Engineer: I have two sequences to start from.
Target, single-stranded DNA-binding protein from Gammaproteobacteria: MSTHFMGEGNIGSDPEVKMFSPNGNQPPRGVMRLNVRFDNPVPTDTGNVDKGGFWANVEIWHRDVEQWARLYQKGMRVMVSGRMVLDEWQDNEGNSRSQFKVQAVRIGILPFRVTQVVLEPAQGQQTPRQSTSQQGAYSKSAGPEGEWDNPVNTGSDGLG
Starting binder, a 63-residue minibinder: SEEELERMRREVEAAFDEAIRKAPSGEEAEHLRAFRSSYRGMASLLSRELLESLLSRLRERAR

The two are predicted to dock like this:
């Protein structure tokens, strides 16, 4: 039994990663764990209430989590969606332990305090250097405010 | 309903207190108190189903 969860908060510690080789028929995968303080103007029946925030461990499973752990950093603000679950285990001394955790589907970095983003190129892509003489001069005469000075579109642009 | 959820939250608090009181060691009581602290930070976000599951598990620990 679990609760769908969506929340926003700040990473409080460096990411932790564990990698696993589950069997010979599946590729290795790992889990990245973040400790996140979710601050909380959460709506209730009576309006938004700030419960003062709470800490939760956030886990996300993926084959690339070692690389991802170099991207997520203590202090970043993130938006997390996934499922809140009750996690139970016994420690090495046989004591029962319980905690809530979030099994994340997505962890989005919000750009607060981010000063640079560098993307690796799309695999195999040589970005065509289209000459701007084509229609890169897209309609400057049509609109006094260029919208976006690259072309176009925008959309054409390179989401890589 | 909201009043039903608030009643369930009070039942969870009582179940925490009972499980802590019956903990077999001080170390387990401390773990349960840390768990209760975590619960208190998120109690308003928990669904009825998760509250029921938590209540059942705490009552099992108090046996």
């Amino acid at each position: 039994m679990s609760t769908h969860f969506m929340g926003e908060g700040n990473i409080g510690s460096d990411p932790e990663v564990k990698m696993f080789s589950p069997n010979g028929n599946q590729p290795p995968r790992g889990v990245m764990r973040l400790n996140v303080r979710f601050d909380n103007p959460v709506p209730t029946d009576t309006g938004n209430v700030d419960k003062g925030g709470f800490w939760a461990n956030v886990e996300i499973w993926h084959r690339d989590v070692e690389q991802w752990a170099r991207l997520y950093q203590k202090g970043m603000r993130v938006m997390v969606s996934g499922r809140m679950v009750l996690d139970e285990w016994q420690d090495n001394e046989g004591n029962s332990r319980s905690q809530f955790k979030v099994q994340a589907v997505r962890i989005g970095i919000l750009p607060f305090r981010v000063t640079q983003v560098v993307l690796e190129p799309a695999q195999g892509q040589q970005t065509p250097r289209q000459s701007t003489s084509q229609q890169g001069a897209y309609s400057k005469s049509a609109g006094p405010e260029g919208e976006w000075d690259n072309p176009v579109n925008t959309g054409s642009d390179g989401l890589g | 309903s909201e009043e039903e959820l608030e009643r369930m939250r009070r039942e969870v608090e009582a179940a925490f207190d009972e499980a802590i009181r019956k903990a077999p060691s001080g170390e387990e009581a401390e773990h349960l108190r840390a768990f209760r602290s975590s619960y208190r930070g998120m109690a308003s976000l928990l669904s009825r189903e998760l509250l029921e599951s938590l209540l059942s598990r705490l009552r099992e620990r108090a046996r």
How does the starting design sit?

Analyst: It is modelled with its second and third helices against a site built mostly from the target's strands. From helix 2, binder Phe35 packs on target Leu86, Ser98, Gln99 and Phe100. Tyr39, Met42 and Leu46 also meet the target's Phe100, while Met42 and Leu45 reach its Phe54. His31 lies on target Arg97. From helix 3, Arg57 forms a salt bridge with target Glu88, and Arg61 hydrogen-bonds to target Ser98. One awkward spot is binder Glu27, close to the target's Asp91 and Glu93, which are also negative.

Engineer: How are effects judged?

Analyst: Nothing here is measured at the bench: the structures are modelled, and each effect is called from how a structure prediction model scores the interface. Whether any of these designs really binds is unknown.

Engineer: The first step is phenylalanine 35 to serine, at the residue packed on target Leu86, Ser98, Gln99 and Phe100. Any binding benefit from it?

Analyst: None is predicted. It's a liability, and the starting design stays the reference. The model finds no dependable placement for Ser35. Serine is small and polar, so it probably can't replace the broad nonpolar surface of phenylalanine.

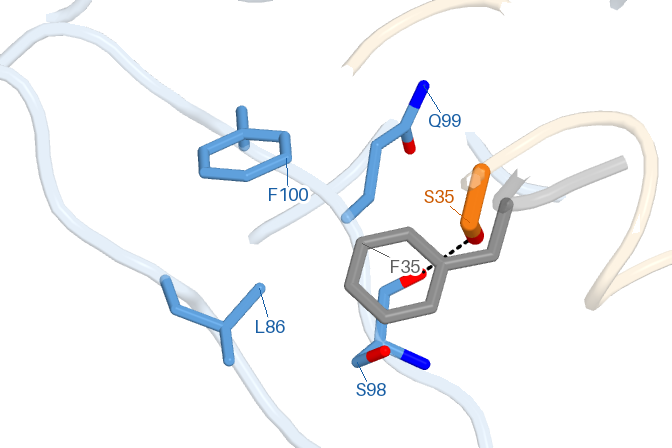
Phenylalanine 35 to serine, with the old side chain in gray, the new one in orange and target residues Leu86, Ser98, Gln99 and Phe100 in blue. These views use one predicted model apiece and draw its polar contacts as dashes; the text follows the consensus of the predictions, so the two can differ.

Engineer: The next step keeps a ring there: phenylalanine 35 to tyrosine, facing the same four target residues. Compared with the reference, does the tyrosine version improve predicted binding?

Analyst: No, predicted binding is on a par, so the reference is unchanged. Tyr35 still packs on target Ser98, Gln99 and Phe100, though not Leu86. Elsewhere, binder Glu28 gains a salt bridge with target Arg97. Keeping an aromatic ring likely preserves most of what phenylalanine offers.

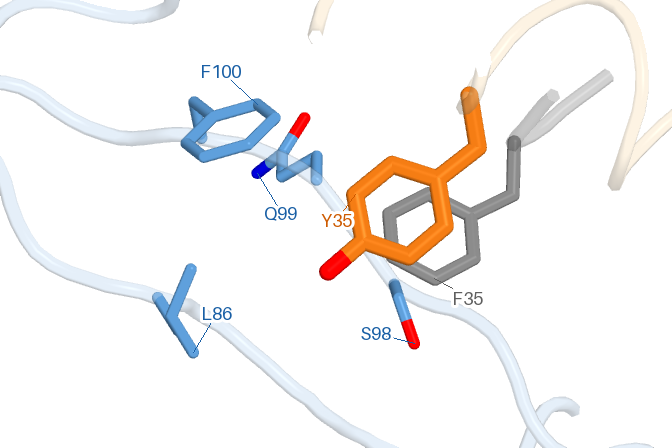
Phenylalanine 35 to tyrosine, beside target residues Leu86, Ser98, Gln99 and Phe100.

Engineer: Now two substitutions together: glutamate 2 to valine, in helix 1 with no steady target contact, and phenylalanine 35 to glutamine, at the same packed position. Does the pair weaken binding?

Analyst: Yes, it is predicted to, and the reference stays. Neither new residue gets a reliable position in the model. Glutamine lacks an aromatic face, which may matter here, but the two changes can't be separated.

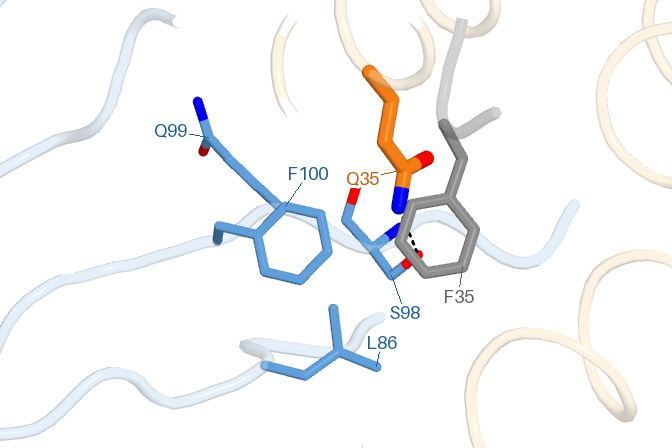
Phenylalanine 35 to glutamine, with target residues Leu86, Ser98, Gln99 and Phe100.

Engineer: Another pair: phenylalanine 35 to glycine and methionine 42 to glutamine. Met42 packs on target Phe54, Met84 and Phe100. Can I order this without worrying about losing binding?

Analyst: No, binding likely drops, and by a large margin in the prediction. The reference holds. No trustworthy contacts remain to read at either position. The pair removes one large nonpolar side chain and makes another polar, a plausible cause, though the shares are unknown.

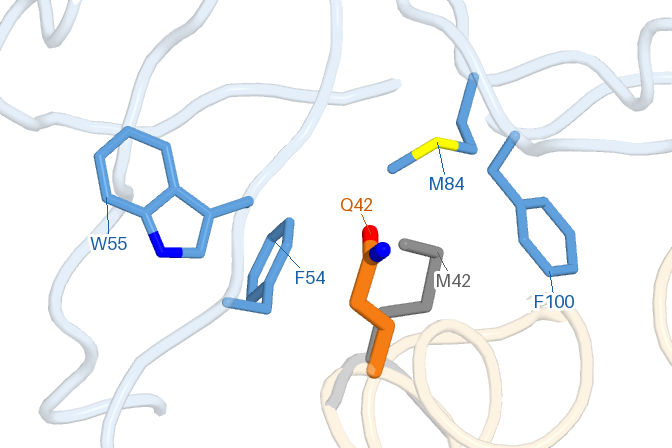
Methionine 42 to glutamine, laid onto the earlier design's pose, with target residues Phe54, Trp55, Met84 and Phe100.

Engineer: This step changes position 42 alone, methionine 42 to alanine, with Met42 still on target Phe54, Met84 and Phe100. Any binding benefit?

Analyst: Yes, a predicted benefit, and a plain one. The alanine version becomes the reference. Ala42 itself keeps only target Phe54, but binder Ser38 now packs on target Phe100 and binder Leu45 on target Phe5. The smaller side chain may leave room for its neighbors to settle closer.

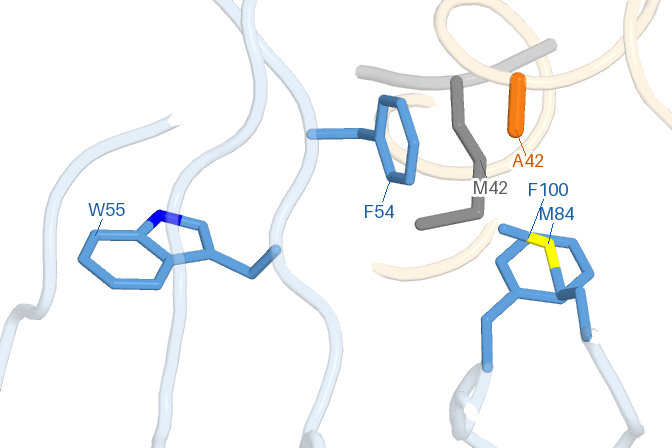
Methionine 42 to alanine, near target residues Phe54, Trp55, Met84 and Phe100.

Engineer: On that new reference, arginine 40 to lysine. Arg40 is in helix 2 but has no steady target contact. Does the lysine version improve predicted binding over the reference?

Analyst: No, it is on a par, so the reference stays. Lys40 makes no steady contact either. Positive charge is kept and nothing at the interface depends on it, which probably explains the flat result.

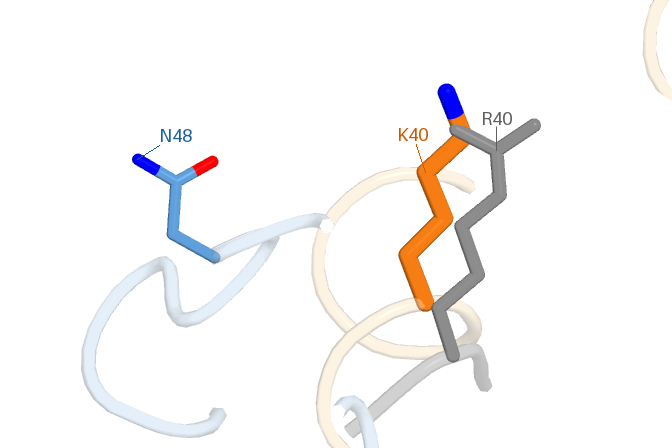
Arginine 40 to lysine, with target residue Asn48.

Engineer: Next, arginine 57 to tryptophan. Arg57 packs on target Glu88 and forms a salt bridge with it. Does this substitution weaken binding?

Analyst: Yes, severely, according to the prediction. The reference is kept. Trp57 has no placement worth trusting. It cannot carry the charge that pairs with Glu88, but the contacts don't show whether that accounts for so large a fall.

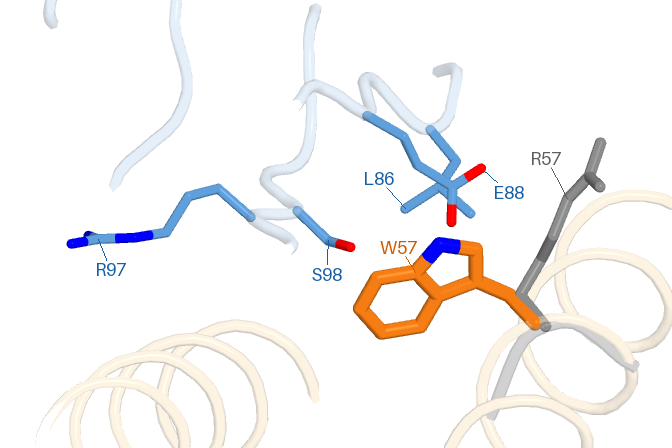
Arginine 57 to tryptophan, laid onto the earlier design's pose, with target residues Leu86, Glu88, Arg97 and Ser98.

Engineer: The same tryptophan again, now with glutamate 28 to alanine. Glu28 only grazes target Asn95 and Ser96; Arg57 still pairs with target Glu88. Can I order the pair without worrying about losing binding?

Analyst: No, binding likely drops, again by a large predicted margin, and the reference remains. The model is unsure where both new residues go. Removing the charge at 28 doesn't rescue tryptophan 57 in this background, and the contacts give no clear reason.

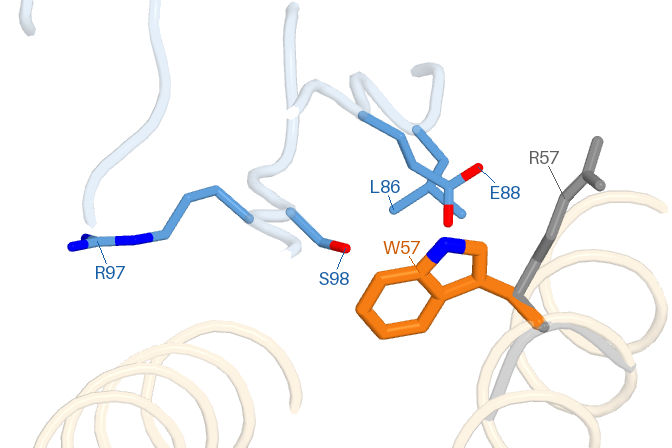
Arginine 57 to tryptophan, from the pair with glutamate 28 to alanine, laid onto the earlier pose near target residues Leu86, Glu88, Arg97 and Ser98.

Engineer: Further along helix 3, leucine 50 to isoleucine. In the reference, Leu50 packs on target Met84, Val85, Leu86 and Phe100. Any binding benefit?

Analyst: None predicted; it's a liability, and the reference stands. Ile50 keeps only target Met84. The two side chains are equally nonpolar and similar in size, so the difference in shape, and the contacts lost with it, is the likelier cause.

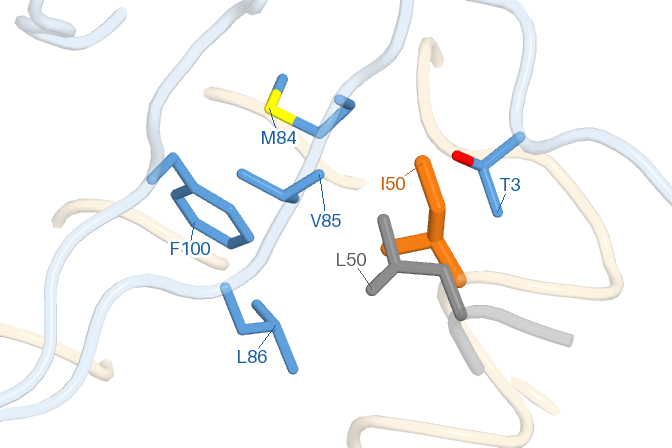
Leucine 50 to isoleucine, with target residues Thr3, Met84, Val85, Leu86 and Phe100.

Engineer: A pair in helix 2: phenylalanine 35 to isoleucine, at the residue on target Leu86, Ser98, Gln99 and Phe100, and alanine 42 to asparagine, at the one on target Phe54. Has predicted binding improved over the reference?

Analyst: No, it has declined a long way, and the reference is unchanged. Neither residue has contacts that can be relied on. Isoleucine is nonpolar but not aromatic, and asparagine brings polarity beside Phe54. Either could hurt, and nothing here tells them apart.

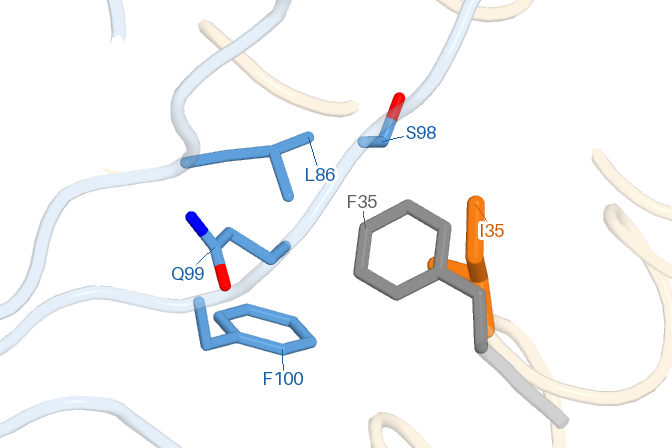
Phenylalanine 35 to isoleucine, with target residues Leu86, Ser98, Gln99 and Phe100.

Engineer: Leucine 45 to valine, then. Leu45 packs on target Phe5 and Phe54. Does trimming it weaken binding?

Analyst: No, predicted binding looks unaffected, and the reference stays. Val45 makes only a slight touch on target Phe5. The shorter side chain reaches less, yet the prediction suggests this edge tolerates the loss.

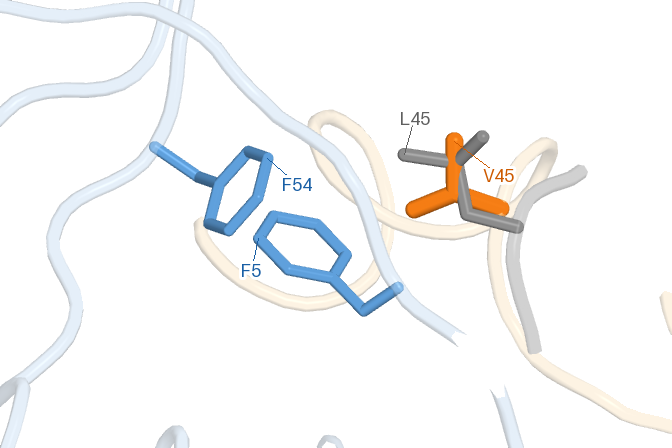
Leucine 45 to valine, with target residues Phe5 and Phe54.

Engineer: Glutamate 28 to valine, by itself. Glu28 just brushes target Asn95 and Ser96. Can I order it without worrying about losing binding?

Analyst: Yes, binding should hold steady by the prediction, though it doesn't displace the reference. Val28 packs on target Asn95. Binder His31 gains target Trp89 and Ser47 a hydrogen bond to target Thr3, while Leu50 loses Val85. These small shifts may simply offset one another.

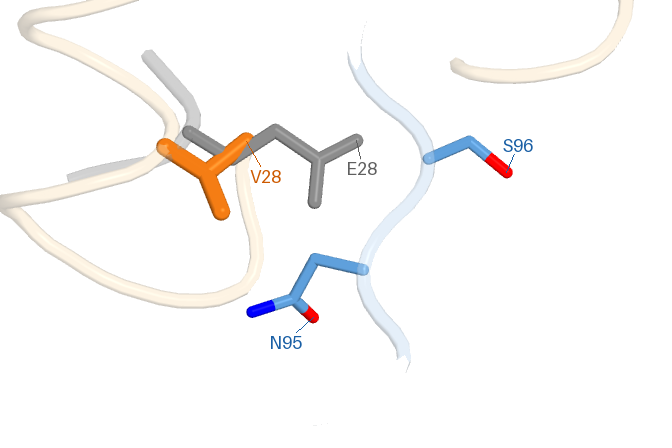
Glutamate 28 to valine, with target residues Asn95 and Ser96.

Engineer: Now phenylalanine 35 to methionine with leucine 50 to histidine. Phe35 covers target Leu86, Ser98, Gln99 and Phe100; Leu50 covers Met84, Val85, Leu86 and Phe100. Any binding benefit?

Analyst: None. It's a heavy predicted liability, and the reference holds. Contacts at both positions are too uncertain to interpret. The pair removes an aromatic ring at 35 and a nonpolar side chain at 50, so the loss may come from either or both.

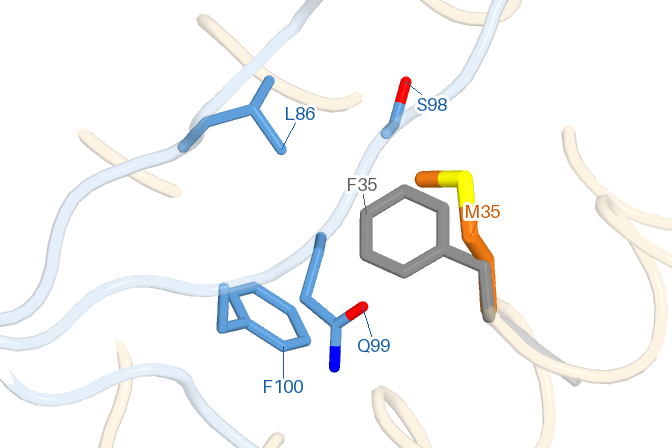
Phenylalanine 35 to methionine, laid onto the earlier design's pose, with target residues Leu86, Ser98, Gln99 and Phe100.

Engineer: Another helix 2 pair: histidine 31 to arginine, at the residue lying on target Arg97, and serine 38 to asparagine, at the one on target Phe100. Has predicted binding improved over the reference?

Analyst: Yes, it has plainly improved, and this version is the new reference. Asn38 packs on target Phe54 and Trp55 and hydrogen-bonds to the backbone of Trp55. Arg31 still packs on target Arg97 despite the like charges. The new hydrogen bond is a likely contributor, but the pair isn't split.

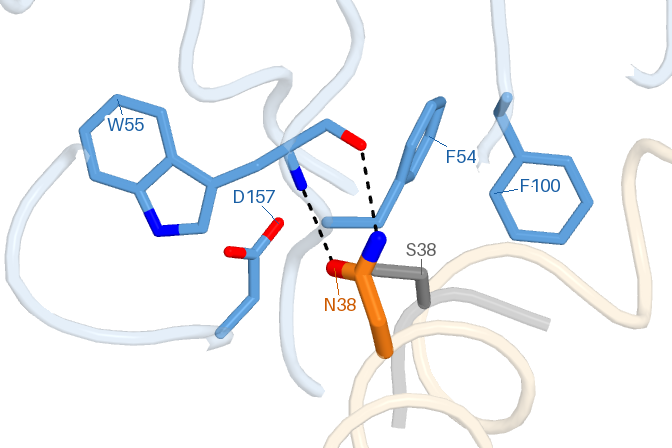
Serine 38 to asparagine, with target residues Phe54, Trp55, Phe100 and Asp157.

Engineer: On that reference, alanine 42 to leucine and arginine 61 to leucine. Ala42 packs on target Phe54 and Phe100; Arg61 hydrogen-bonds to the backbone of target Ser96. Does the pair weaken binding?

Analyst: Yes, it is predicted to, so the reference stays. Leu42 keeps both phenylalanines, but Leu61 hardly meets Ser96. Binder Leu50 also loses target Phe100. Leucine can't make the side-chain hydrogen bond arginine made, a possible cause, though the bulk at 42 may matter too.

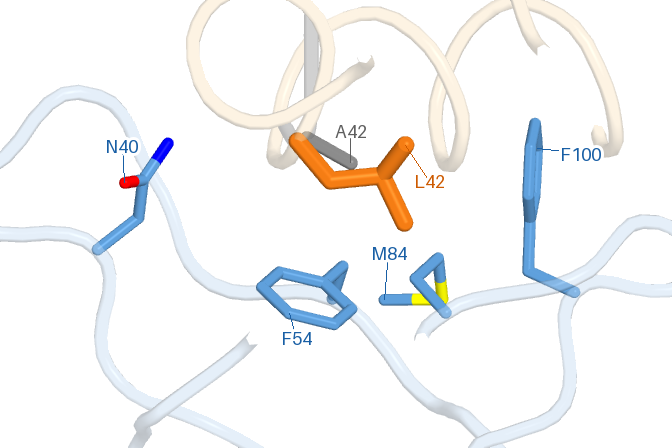
Alanine 42 to leucine, with target residues Asn40, Phe54, Met84 and Phe100.

Engineer: Glutamate 28 to arginine with leucine 54 to glutamate. Glu28 lightly touches target Ser96; Leu54 packs on target Leu86. Can I order the pair without worrying about losing binding?

Analyst: No, binding likely drops, with a large predicted loss. The reference is kept. Neither side chain is placed with any certainty. A charged glutamate is a poor match for nonpolar Leu86, which may contribute, but the arginine arrives at the same time.

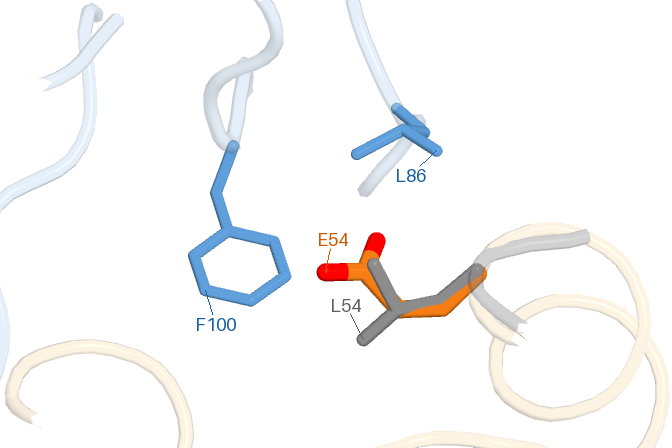
Leucine 54 to glutamate, laid onto the earlier design's pose, with target residues Leu86 and Phe100.

Engineer: Back to glutamate 28 to alanine with arginine 57 to tryptophan, now on a reference carrying Arg31, Asn38 and Ala42. Glu28 still just touches target Ser96; Arg57 packs on target Leu86 and Glu88 and keeps its salt bridge with Glu88. Any binding benefit?

Analyst: Yes, a plain predicted benefit this time, and the pair joins the reference. Trp57 packs on target Glu88, Ser96, Arg97 and Ser98 and hydrogen-bonds to Ser96. Ala28 has no steady contact. Tryptophan's large surface may make up for the lost salt bridge, but the contacts don't explain why the background matters so much.

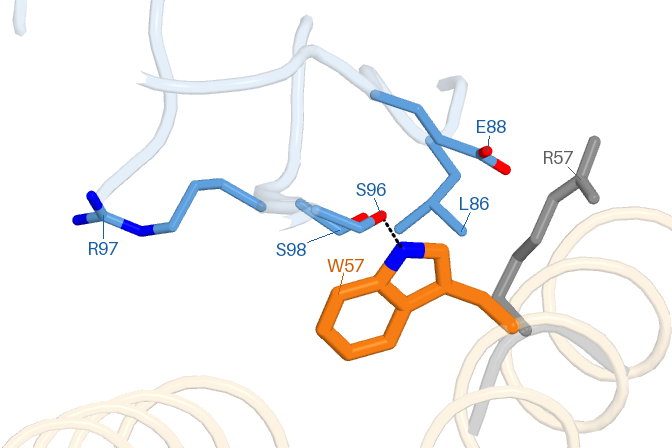
Arginine 57 to tryptophan, with target residues Leu86, Glu88, Ser96, Arg97 and Ser98.

Engineer: And glutamate 49 to proline with leucine 50 to asparagine, on this latest reference. Glu49 skims target Met1; Leu50 packs on target Met84, Val85 and Phe100. Has predicted binding improved?

Analyst: No, it is on a par, so the reference is unchanged. Pro49 packs on target Met1 and Thr3. Asn50 keeps only Met84, adding a hydrogen bond to its backbone. Those gains may balance the lost nonpolar packing.

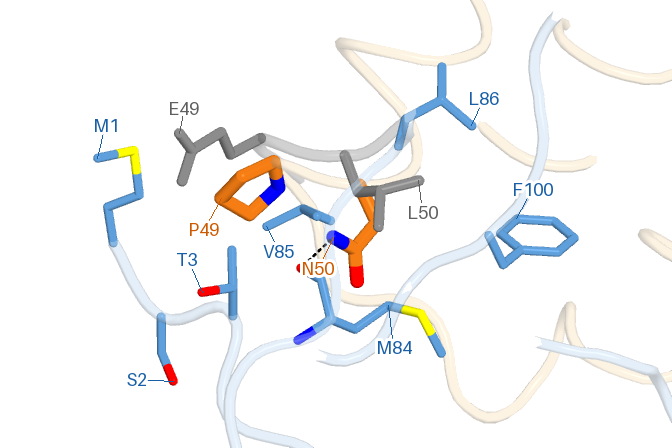
Glutamate 49 to proline and leucine 50 to asparagine, with target residues Met1, Ser2, Thr3, Met84, Val85, Leu86 and Phe100.

Engineer: Which design stands as the overall best?

Analyst: The reference with Ala28, Arg31, Asn38, Ala42 and Trp57. It is predicted to be far better than the starting design, with a confidently modelled interface.
Final binder: SEEELERMRREVEAAFDEAIRKAPSGEAAERLRAFRSNYRGAASLLSRELLESLLSWLRERAR

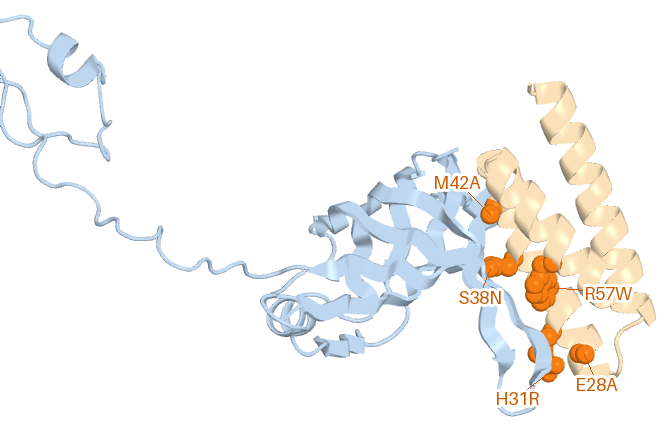
The whole final complex, with the target in pale blue, the binder in pale orange and the side chains that differ from the start as orange spheres.

Engineer: What does this target want from a binder?

Analyst: The predictions favor an aromatic side chain at binder position 35, against target Ser98, Gln99 and Phe100. Tyrosine holds level there, serine alone loses, and the other replacements lose in pairs. At 42, beside target Phe54, they favor small, nonpolar alanine over methionine; polar or larger replacements appear only in losing pairs.

Engineer: And the rest of the interface?

Analyst: Asparagine at 38 looks useful for its hydrogen bond to the Trp55 backbone, though it arrives with Arg31. Tryptophan at 57 is favored only in the later background, alongside Ala28; earlier it is costly. Leucine at 50 is better than isoleucine, yet asparagine is tolerated together with Pro49. Leu54 suits nonpolar Leu86, and Arg61 offers a hydrogen bond to Ser96, but both are tested only in pairs. Positions 28, 40 and 45 tolerate the single substitutions tried. What to avoid, on these predictions, is losing the ring at 35, and, more tentatively, putting polar groups at 42 or charge at 54.